Designing an antibody against a bacterial phage-related protein

The surface that this antibody Fv covers on its target, a phage-related protein from bacteria, spans a helix, strands and loops. It presents aromatic rings, small polar side chains and a group of lysines and arginines.

Target sequence: MKIELKIIEYVADFLNDLPAELYARCVKKLKLFEEYGFFLTNTDLKKINKNLWELRTKNTRILMGKTGDTIWAVHAFYKKTNKTPKKEIDLAGKRLEKLKK

Starting antibody: VH: DVQLQESGPSLVKPSQTLSLTCSVTGDSIANNSWSWIRKFPGNRLEYMGYVDDEDDTNYNPSLKSRISITRDTSKNQYYLDLNSVTTEDTATYYCANDDLDYWGQGTLVTVSA VL: DIVLTQSPATLSVTPGNSVSLSCRASQSVLSLLHWYQQKSHESPRLLIKFASQLESGIPSRFSGSGSGTDFTLSINSVETEDFGMYFCQQSSNNQITFGGGTKLEIK

Here is the predicted structure of the unmutated complex.
Amino acid sequence: MKIELKIIEYVADFLNDLPAELYARCVKKLKLFEEYGFFLTNTDLKKINKNLWELRTKNTRILMGKTGDTIWAVHAFYKKTNKTPKKEIDLAGKRLEKLKK
Amino acid sequence: DVQLQESGPSLVKPSQTLSLTCSVTGDSIANNSWSWIRKFPGNRLEYMGYVDDEDDTNYNPSLKSRISITRDTSKNQYYLDLNSVTTEDTATYYCANDDLDYWGQGTLVTVSA
Amino acid sequence: DIVLTQSPATLSVTPGNSVSLSCRASQSVLSLLHWYQQKSHESPRLLIKFASQLESGIPSRFSGSGSGTDFTLSINSVETEDFGMYFCQQSSNNQITFGGGTKLEIK
Repeated sequence: MKIELKIIEYVADFLNDLPAELYARCVKKLKLFEEYGFFLTNTDLKKINKNLWELRTKNTRILMGKTGDTIWAVHAFYKKTNKTPKKEIDLAGKRLEKLKK
Repeated sequence: DVQLQESGPSLVKPSQTLSLTCSVTGDSIANNSWSWIRKFPGNRLEYMGYVDDEDDTNYNPSLKSRISITRDTSKNQYYLDLNSVTTEDTATYYCANDDLDYWGQGTLVTVSA
Repeated sequence: DIVLTQSPATLSVTPGNSVSLSCRASQSVLSLLHWYQQKSHESPRLLIKFASQLESGIPSRFSGSGSGTDFTLSINSVETEDFGMYFCQQSSNNQITFGGGTKLEIK
């Protein structure tokens, strides 16, 4: 059940700019998703809409979408509010649609 | 280290609402998910549900019509309300974190007339 | 609706001997299966996470194995402090359930 996960350059750059502790948390969560995929509970992985999922750490959110058999991390941001702002969701959606082309 | 402590009544009458509080120290509840679990006489454990850092909840389907889990981040507490209890709700109630590696000590609640 | 069936319900053992406890899931949970110990008047204590990962502070005589539907907790050379209840717990498909438990008692 191993997930093929890929990360766009924007997300890689975001992760590389994180403080080391936050970076480690994100890497750990990405590995957990690669291993267990959609078997994870909502504490780790929430469905945002029909096309997007949100991988969750204490301090960050990573938005992911499916293209074919591959899951792409297309956006990442610091958790600042209780709910993911619409602007973050819209940006992730646009990036995901670009990948399908 | 995270510490959790349950509090509330030890005796509740049938048809009433069982209300419990979990007080958390050593970390803020604002950034994690928090669970309630109960152990029945006879040592059967039941996962009841959780509330997450966005106030979204996930409840055991067998309890969904009766359960409410809420939180108050200003007090660093979260709560269990279980409506319309019967004697079958007699159990030791535990609060725990999302990974279920930190648990409170548990509180026995008896439902009896 | 994932049911975890633990066997045996009770296991009597002389300290120094080794035992294996079984947990079987009604459908695959991959390796999202965890083991807890609970002694009288104590809260559950996490022993093994993700089928085989020993929790920090747990003695190395404990080990876990299995994936999918069949899981085993092994205790090598049981000590007197090991007697109590053992539960498996699964966390797959946004559904958290516990097994019925195995009581480990002195023979």

Residues are numbered sequentially along each chain, not by an antibody convention. All structures and binding effects here are computed and would need experiments to confirm them. Each mutant is built on and compared with the template, meaning the best design so far.

Q: True or false: changing heavy-chain aspartate 27 to isoleucine is predicted to improve binding.

A: False, it is predicted to underperform the template. Asp27, in CDR-H1, forms a salt bridge with target Lys58, which isoleucine cannot do. That may explain the loss, though the mutant has no reliable modelled pose.

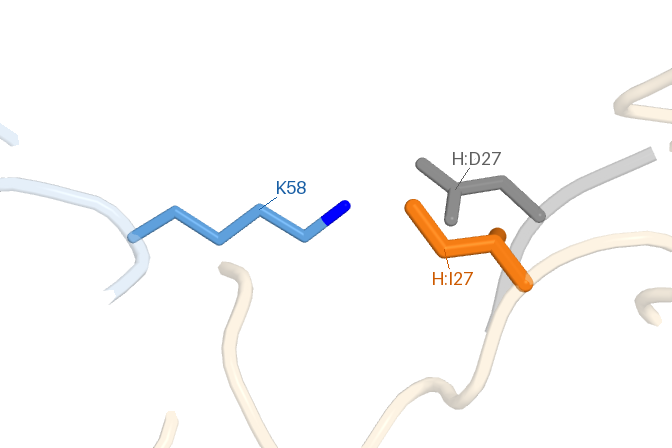
Heavy-chain aspartate 27 to isoleucine beside target Lys58, with the old side chain gray, the new one orange and the target blue. Dashes in these pictures mark polar contacts in a single prediction; the description keeps to bonds found in a majority of the models.

Q: Up, down or flat: predicted binding after changing light-chain serine 91 to proline?

A: Down. Either residue, in CDR-L3, only grazes target Phe39 and Thr41. Elsewhere, light-chain Asn93 loses its packing on target Phe39, heavy-chain Tyr50 loses its packing on target Thr43, and heavy-chain Asn31 trades contact with target Lys58 for a hydrogen bond to Lys79. Proline's rigid backbone may shift how the antibody sits.

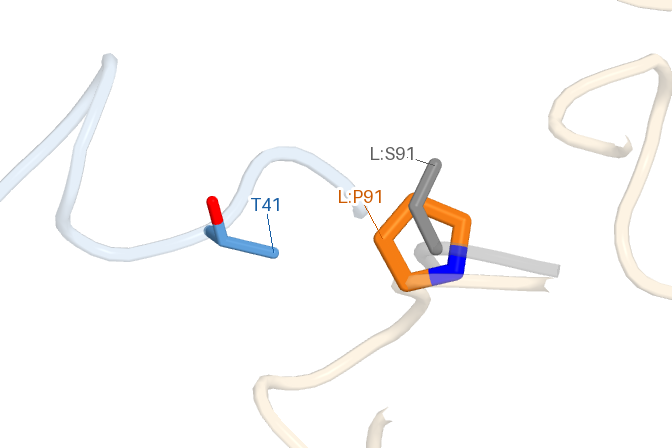
Light-chain serine 91 to proline, with target Thr41.

Q: Label the predicted effect as gain, loss or neutral: light-chain serine 28 to threonine with light-chain leucine 30 to serine.

A: A large loss. In CDR-L1, Ser28 only brushes target Phe39, whereas Leu30 rests against both Tyr36 and Phe39. The mutant cannot be placed with confidence. Losing leucine's hydrophobic cover for these rings is a plausible cause, but neither substitution is tested alone.

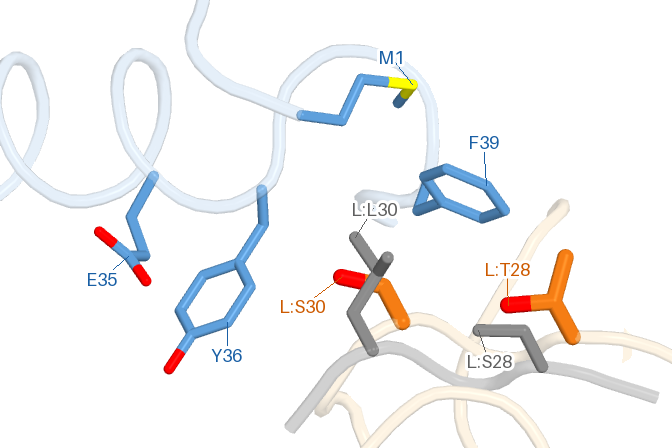
Light-chain serine 28 to threonine and leucine 30 to serine, with target Met1, Glu35, Tyr36 and Phe39.

Q: Does heavy-chain tyrosine 50 to arginine, with light-chain serine 92 to glutamine, improve predicted binding?

A: No, it is far worse. In the template, Tyr50 of CDR-H2 lies against target Thr43, and Ser92 of CDR-L3 against target Phe39. No dependable pose emerges for the mutant. Arginine may be unwelcome near a positively charged surface, or glutamine may crowd Phe39.

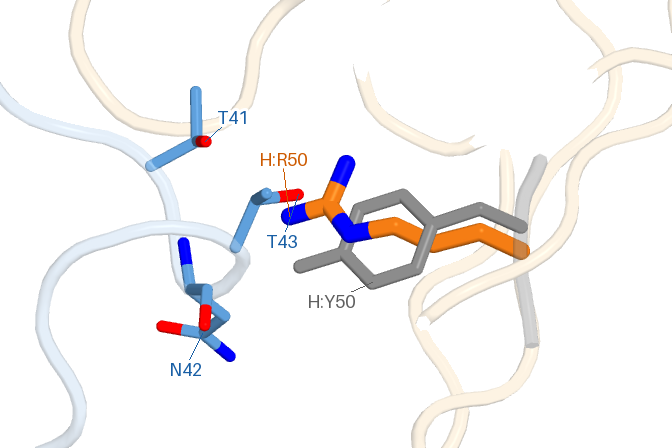
Heavy-chain tyrosine 50 to arginine, with target Thr41, Asn42 and Thr43.

Q: What is the expected affinity change for heavy-chain aspartate 52 to asparagine?

A: A large decrease. Asp52, in CDR-H2, forms a salt bridge with target Lys46. The mutant's placement is uncertain, but asparagine is neutral and nearly the same shape, which suggests that the charge matters.

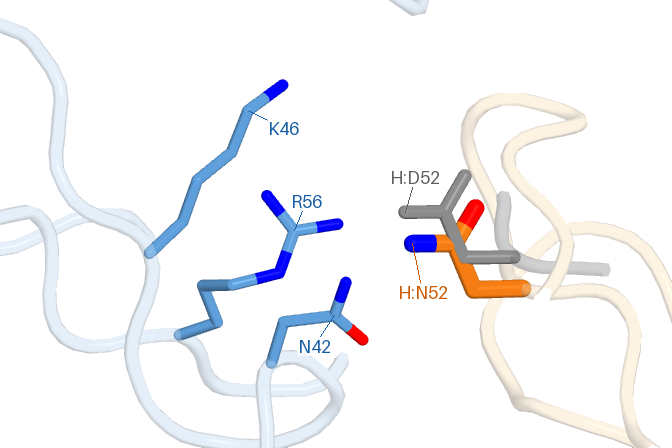
Heavy-chain aspartate 52 to asparagine, with target Asn42, Lys46 and Arg56.

Q: Does heavy-chain aspartate 98 to asparagine, with light-chain serine 92 to alanine, leave predicted binding unchanged?

A: No, it goes up, and both substitutions enter the template. In CDR-H3, Asp98 hardly reaches target Thr43, whereas Asn98 packs against it and forms a hydrogen bond. Light-chain Ala92 touches target Phe39 less than serine does. A neutral amide may suit the threonine better, though the gain belongs to the pair.

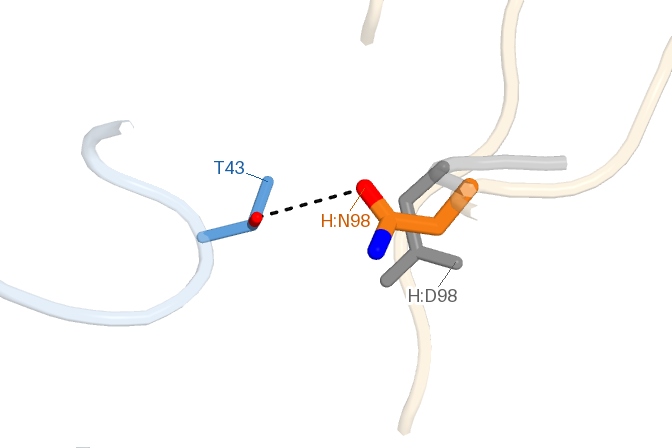
Heavy-chain aspartate 98 to asparagine, with target Thr43.

Q: True or false: the light-chain leucine 30 to phenylalanine mutant is expected to outperform the template.

A: False, it is expected to bind far worse. Leucine fits against target Tyr36 and Phe39, while the mutant yields no trustworthy pose. Hydrophobicity alone seems insufficient, and a larger, rigid ring may not fit.

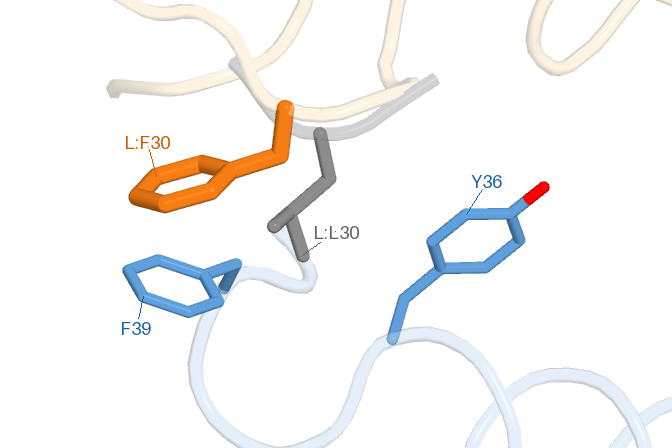
Light-chain leucine 30 to phenylalanine, with target Tyr36 and Phe39.

Q: Up, down or flat: modelled binding after changing light-chain serine 31 to threonine?

A: Up, and the template takes this substitution. Ser31, in CDR-L1, leans on target Tyr36, whereas Thr31 hydrogen-bonds to it. Threonine's extra methyl group may hold its hydroxyl in a useful orientation.

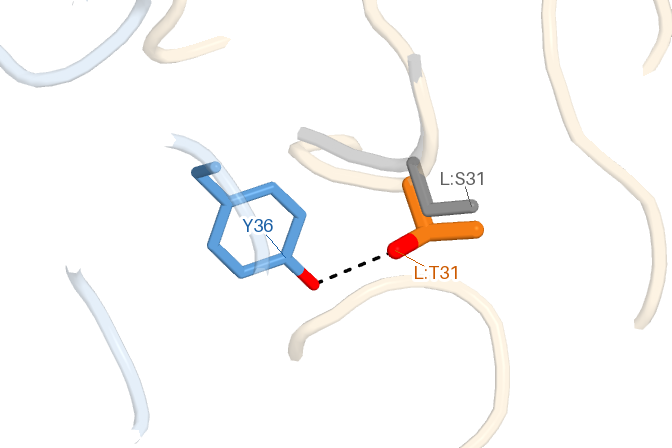
Light-chain serine 31 to threonine, with target Tyr36.

Q: Label heavy-chain aspartate 52 to alanine as a predicted gain, loss or neutral change.

A: A large loss. The salt bridge to target Lys46 disappears, and Ala52 only skims target Arg56. Neighbours change too: heavy-chain Asp53 loses target Arg61, and heavy-chain Glu54 loses target Lys46. Heavy-chain Asp56 gains a bridge to target Arg56, and the close approach between heavy-chain Glu54 and the target's own Glu54 ends, but these apparently do not compensate. As with asparagine, removing this charge looks costly.

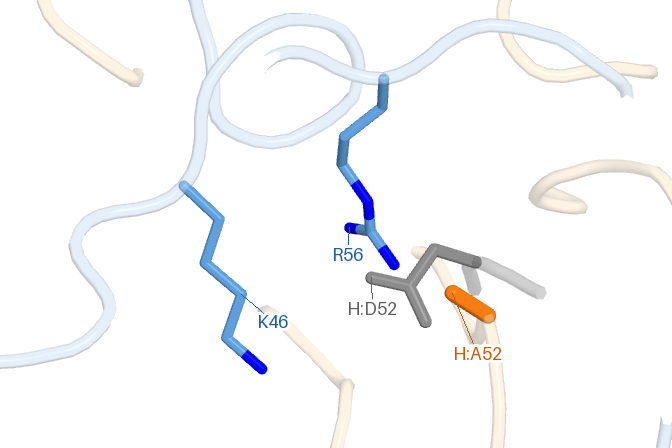
Heavy-chain aspartate 52 to alanine, with target Lys46 and Arg56.

Q: Does heavy-chain asparagine 31 to aspartate, with light-chain serine 91 to aspartate, strengthen predicted binding?

A: Yes, and both are carried forward. Heavy-chain Asp31, in CDR-H1, keeps the packing against target Lys58 and adds a salt bridge to Lys79. Light-chain Asp91, like serine, scarcely meets target Phe39 and Thr41. The new bridge is a plausible explanation, but its contribution is not isolated.

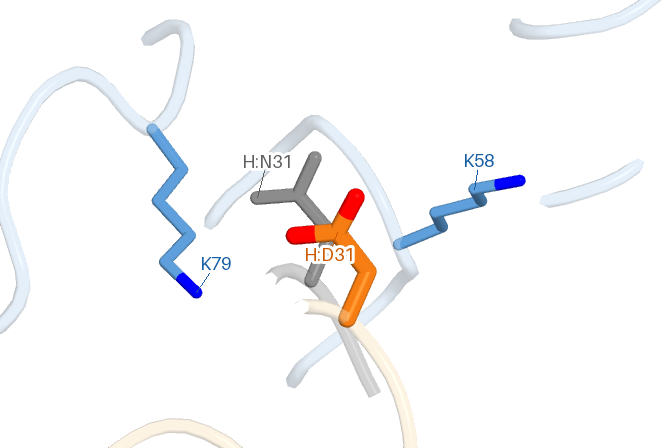
Heavy-chain asparagine 31 to aspartate, with target Lys58 and Lys79.

Q: What affinity change is expected for heavy-chain aspartate 56 to phenylalanine with light-chain threonine 31 to arginine?

A: A large decrease. In the template, Asp56 of CDR-H2 forms salt bridges with target Lys46 and Lys83, and Thr31 hydrogen-bonds to target Tyr36. The mutant has no convincing pose. Lost negative charge, added positive charge and extra bulk could each contribute.

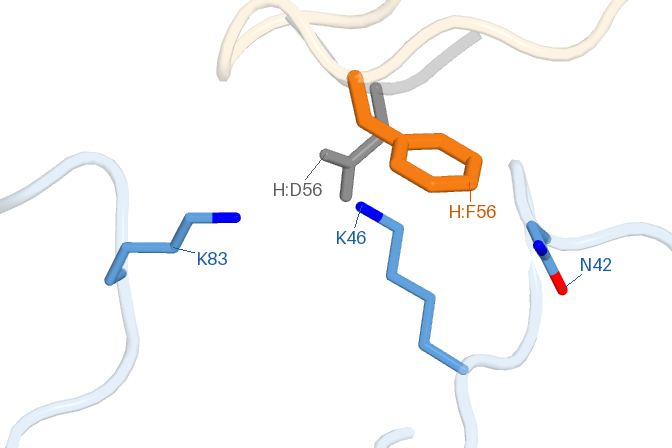
Heavy-chain aspartate 56 to phenylalanine, laid onto the template's pose, with target Asn42, Lys46 and Lys83.

Q: Does heavy-chain aspartate 53 to asparagine leave computed binding unchanged?

A: No, it falls sharply. Asp53, in CDR-H2, forms salt bridges with target Arg56, Arg61 and Lys79, whereas Asn53 makes only a hydrogen bond to Arg56. Although heavy-chain Asp52 picks up a bridge to that arginine, this basic cluster appears to need a negative charge at position 53.

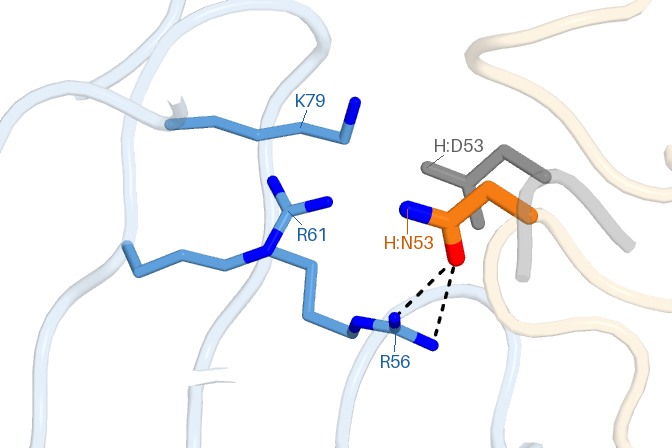
Heavy-chain aspartate 53 to asparagine, with target Arg56, Arg61 and Lys79.

Q: True or false: the heavy-chain serine 33 to alanine mutant is predicted to bind better than the template.

A: True, and it becomes the template. Ser33, in CDR-H1, sits against target Thr43, while Ala33 makes only glancing contact. The contacts do not explain the gain.

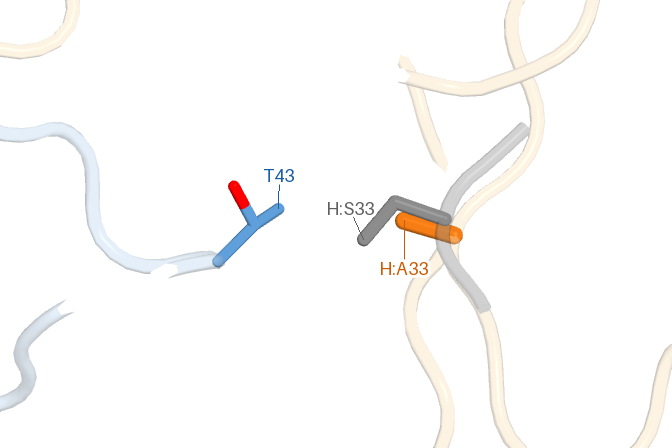
Heavy-chain serine 33 to alanine, with target Thr43.

Q: Up, down or flat: predicted binding after light-chain leucine 30 to valine with light-chain phenylalanine 50 to methionine?

A: Down, by a wide margin. Val30 still meets target Tyr36 and Phe39. In CDR-L2, Phe50 covers target Leu32 and Tyr36, but Met50 retains only Tyr36. A shorter side chain at 30 or a more flexible one at 50 may loosen the fit, and the two effects cannot be separated.

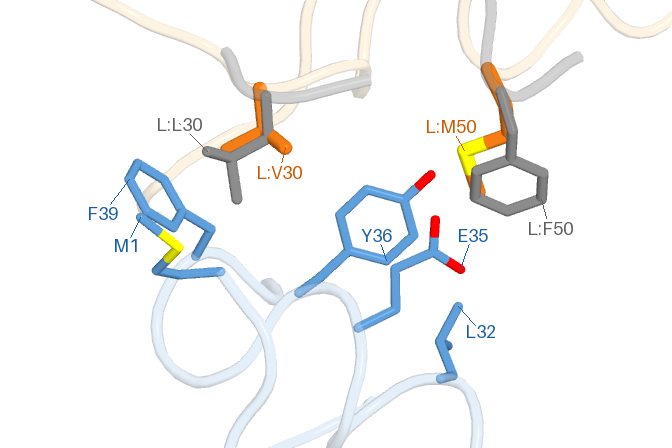
Light-chain leucine 30 to valine and phenylalanine 50 to methionine, with target residues including Leu32, Tyr36 and Phe39.

Q: Label heavy-chain tyrosine 50 to glutamine as gain, loss or neutral for predicted binding.

A: Loss. Gln50 replaces the ring's packing on target Thr43 with a hydrogen bond, and heavy-chain Asp27 loses its salt bridge to target Lys58. The ring's broad surface may be worth more than the new bond, which also fits the earlier mutant carrying arginine here.

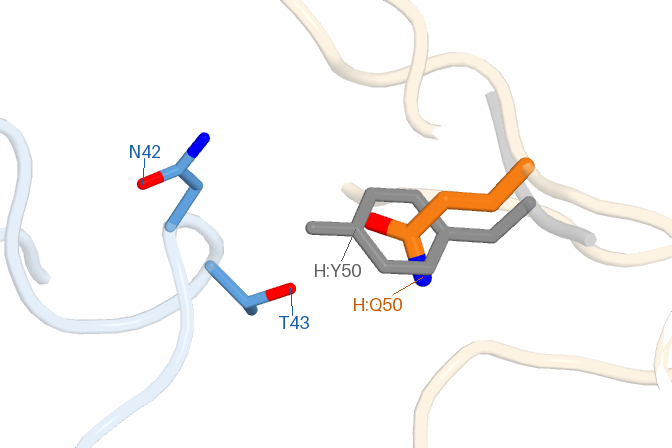
Heavy-chain tyrosine 50 to glutamine, with target Asn42 and Thr43.

Q: Is heavy-chain asparagine 32 to aspartate expected to make the antibody bind better?

A: No, predicted binding stays about the same, and the template stands. Neither residue at this CDR-H1 position keeps a steady contact with the target, so the added charge probably lacks a partner.

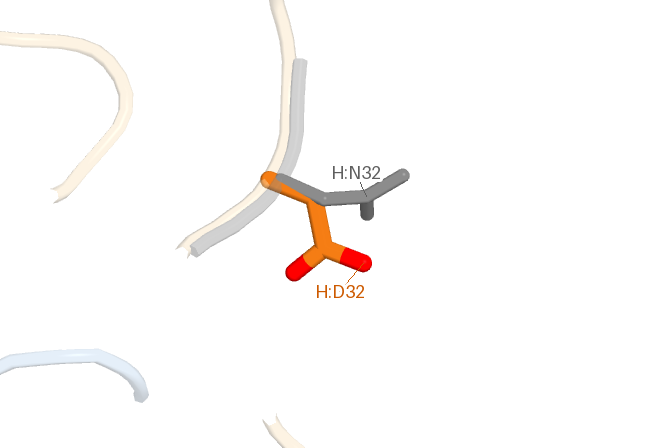
Heavy-chain aspartate 32 to asparagine's starting residue, Asn32, is shown changed to aspartate, with no target residue near enough to draw.

The best design overall is predicted to bind far better than the starting antibody, with a confidently modelled interface. Its new residues are heavy-chain Asp31, Ala33 and Asn98, and light-chain Thr31, Asp91 and Ala92.

Final antibody: VH: DVQLQESGPSLVKPSQTLSLTCSVTGDSIADNAWSWIRKFPGNRLEYMGYVDDEDDTNYNPSLKSRISITRDTSKNQYYLDLNSVTTEDTATYYCANNDLDYWGQGTLVTVSA VL: DIVLTQSPATLSVTPGNSVSLSCRASQSVLTLLHWYQQKSHESPRLLIKFASQLESGIPSRFSGSGSGTDFTLSINSVETEDFGMYFCQQDANNQITFGGGTKLEIK

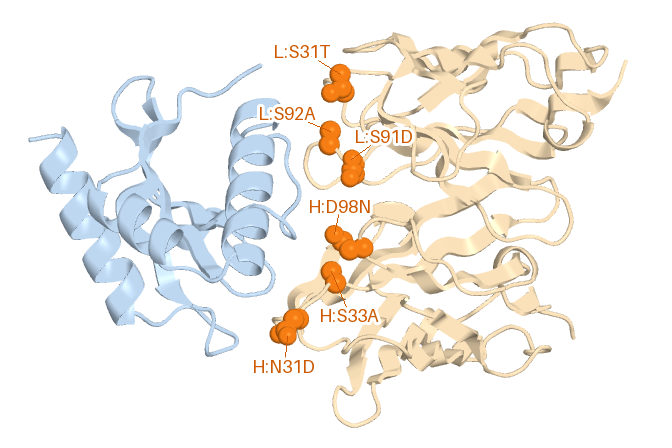
The whole final complex, with the target pale blue, the antibody pale orange and the substituted side chains as orange spheres.

The predictions favor acidic heavy-chain residues that directly face the target's lysines and arginines. The clearest cases are Asp52 opposite target Lys46 and Asp53 opposite target Arg56, Arg61 and Lys79. Heavy-chain Asp27, Asp31, Glu54 and Asp56 extend that network. Around target Thr43, the favored heavy-chain residues are neutral: an aromatic Tyr50, a small Ala33 and a hydrogen-bonding Asn98, the last tested only in a pair.

On the light chain, the predictions favor closely fitting hydrophobic side chains, with Leu30 and Leu32 over target Tyr36 and Phe39, and Phe50 over target Leu32 and Tyr36. Light-chain Thr31 adds a hydrogen bond to target Tyr36, while the untested light-chain Asn93 and Asn94 bond to the target's backbone at Phe39 and Asn42. The predictions argue against neutralizing the salt-bridging aspartates, replacing heavy-chain Tyr50, changing the size of light-chain Leu30 or putting proline at light-chain position 91.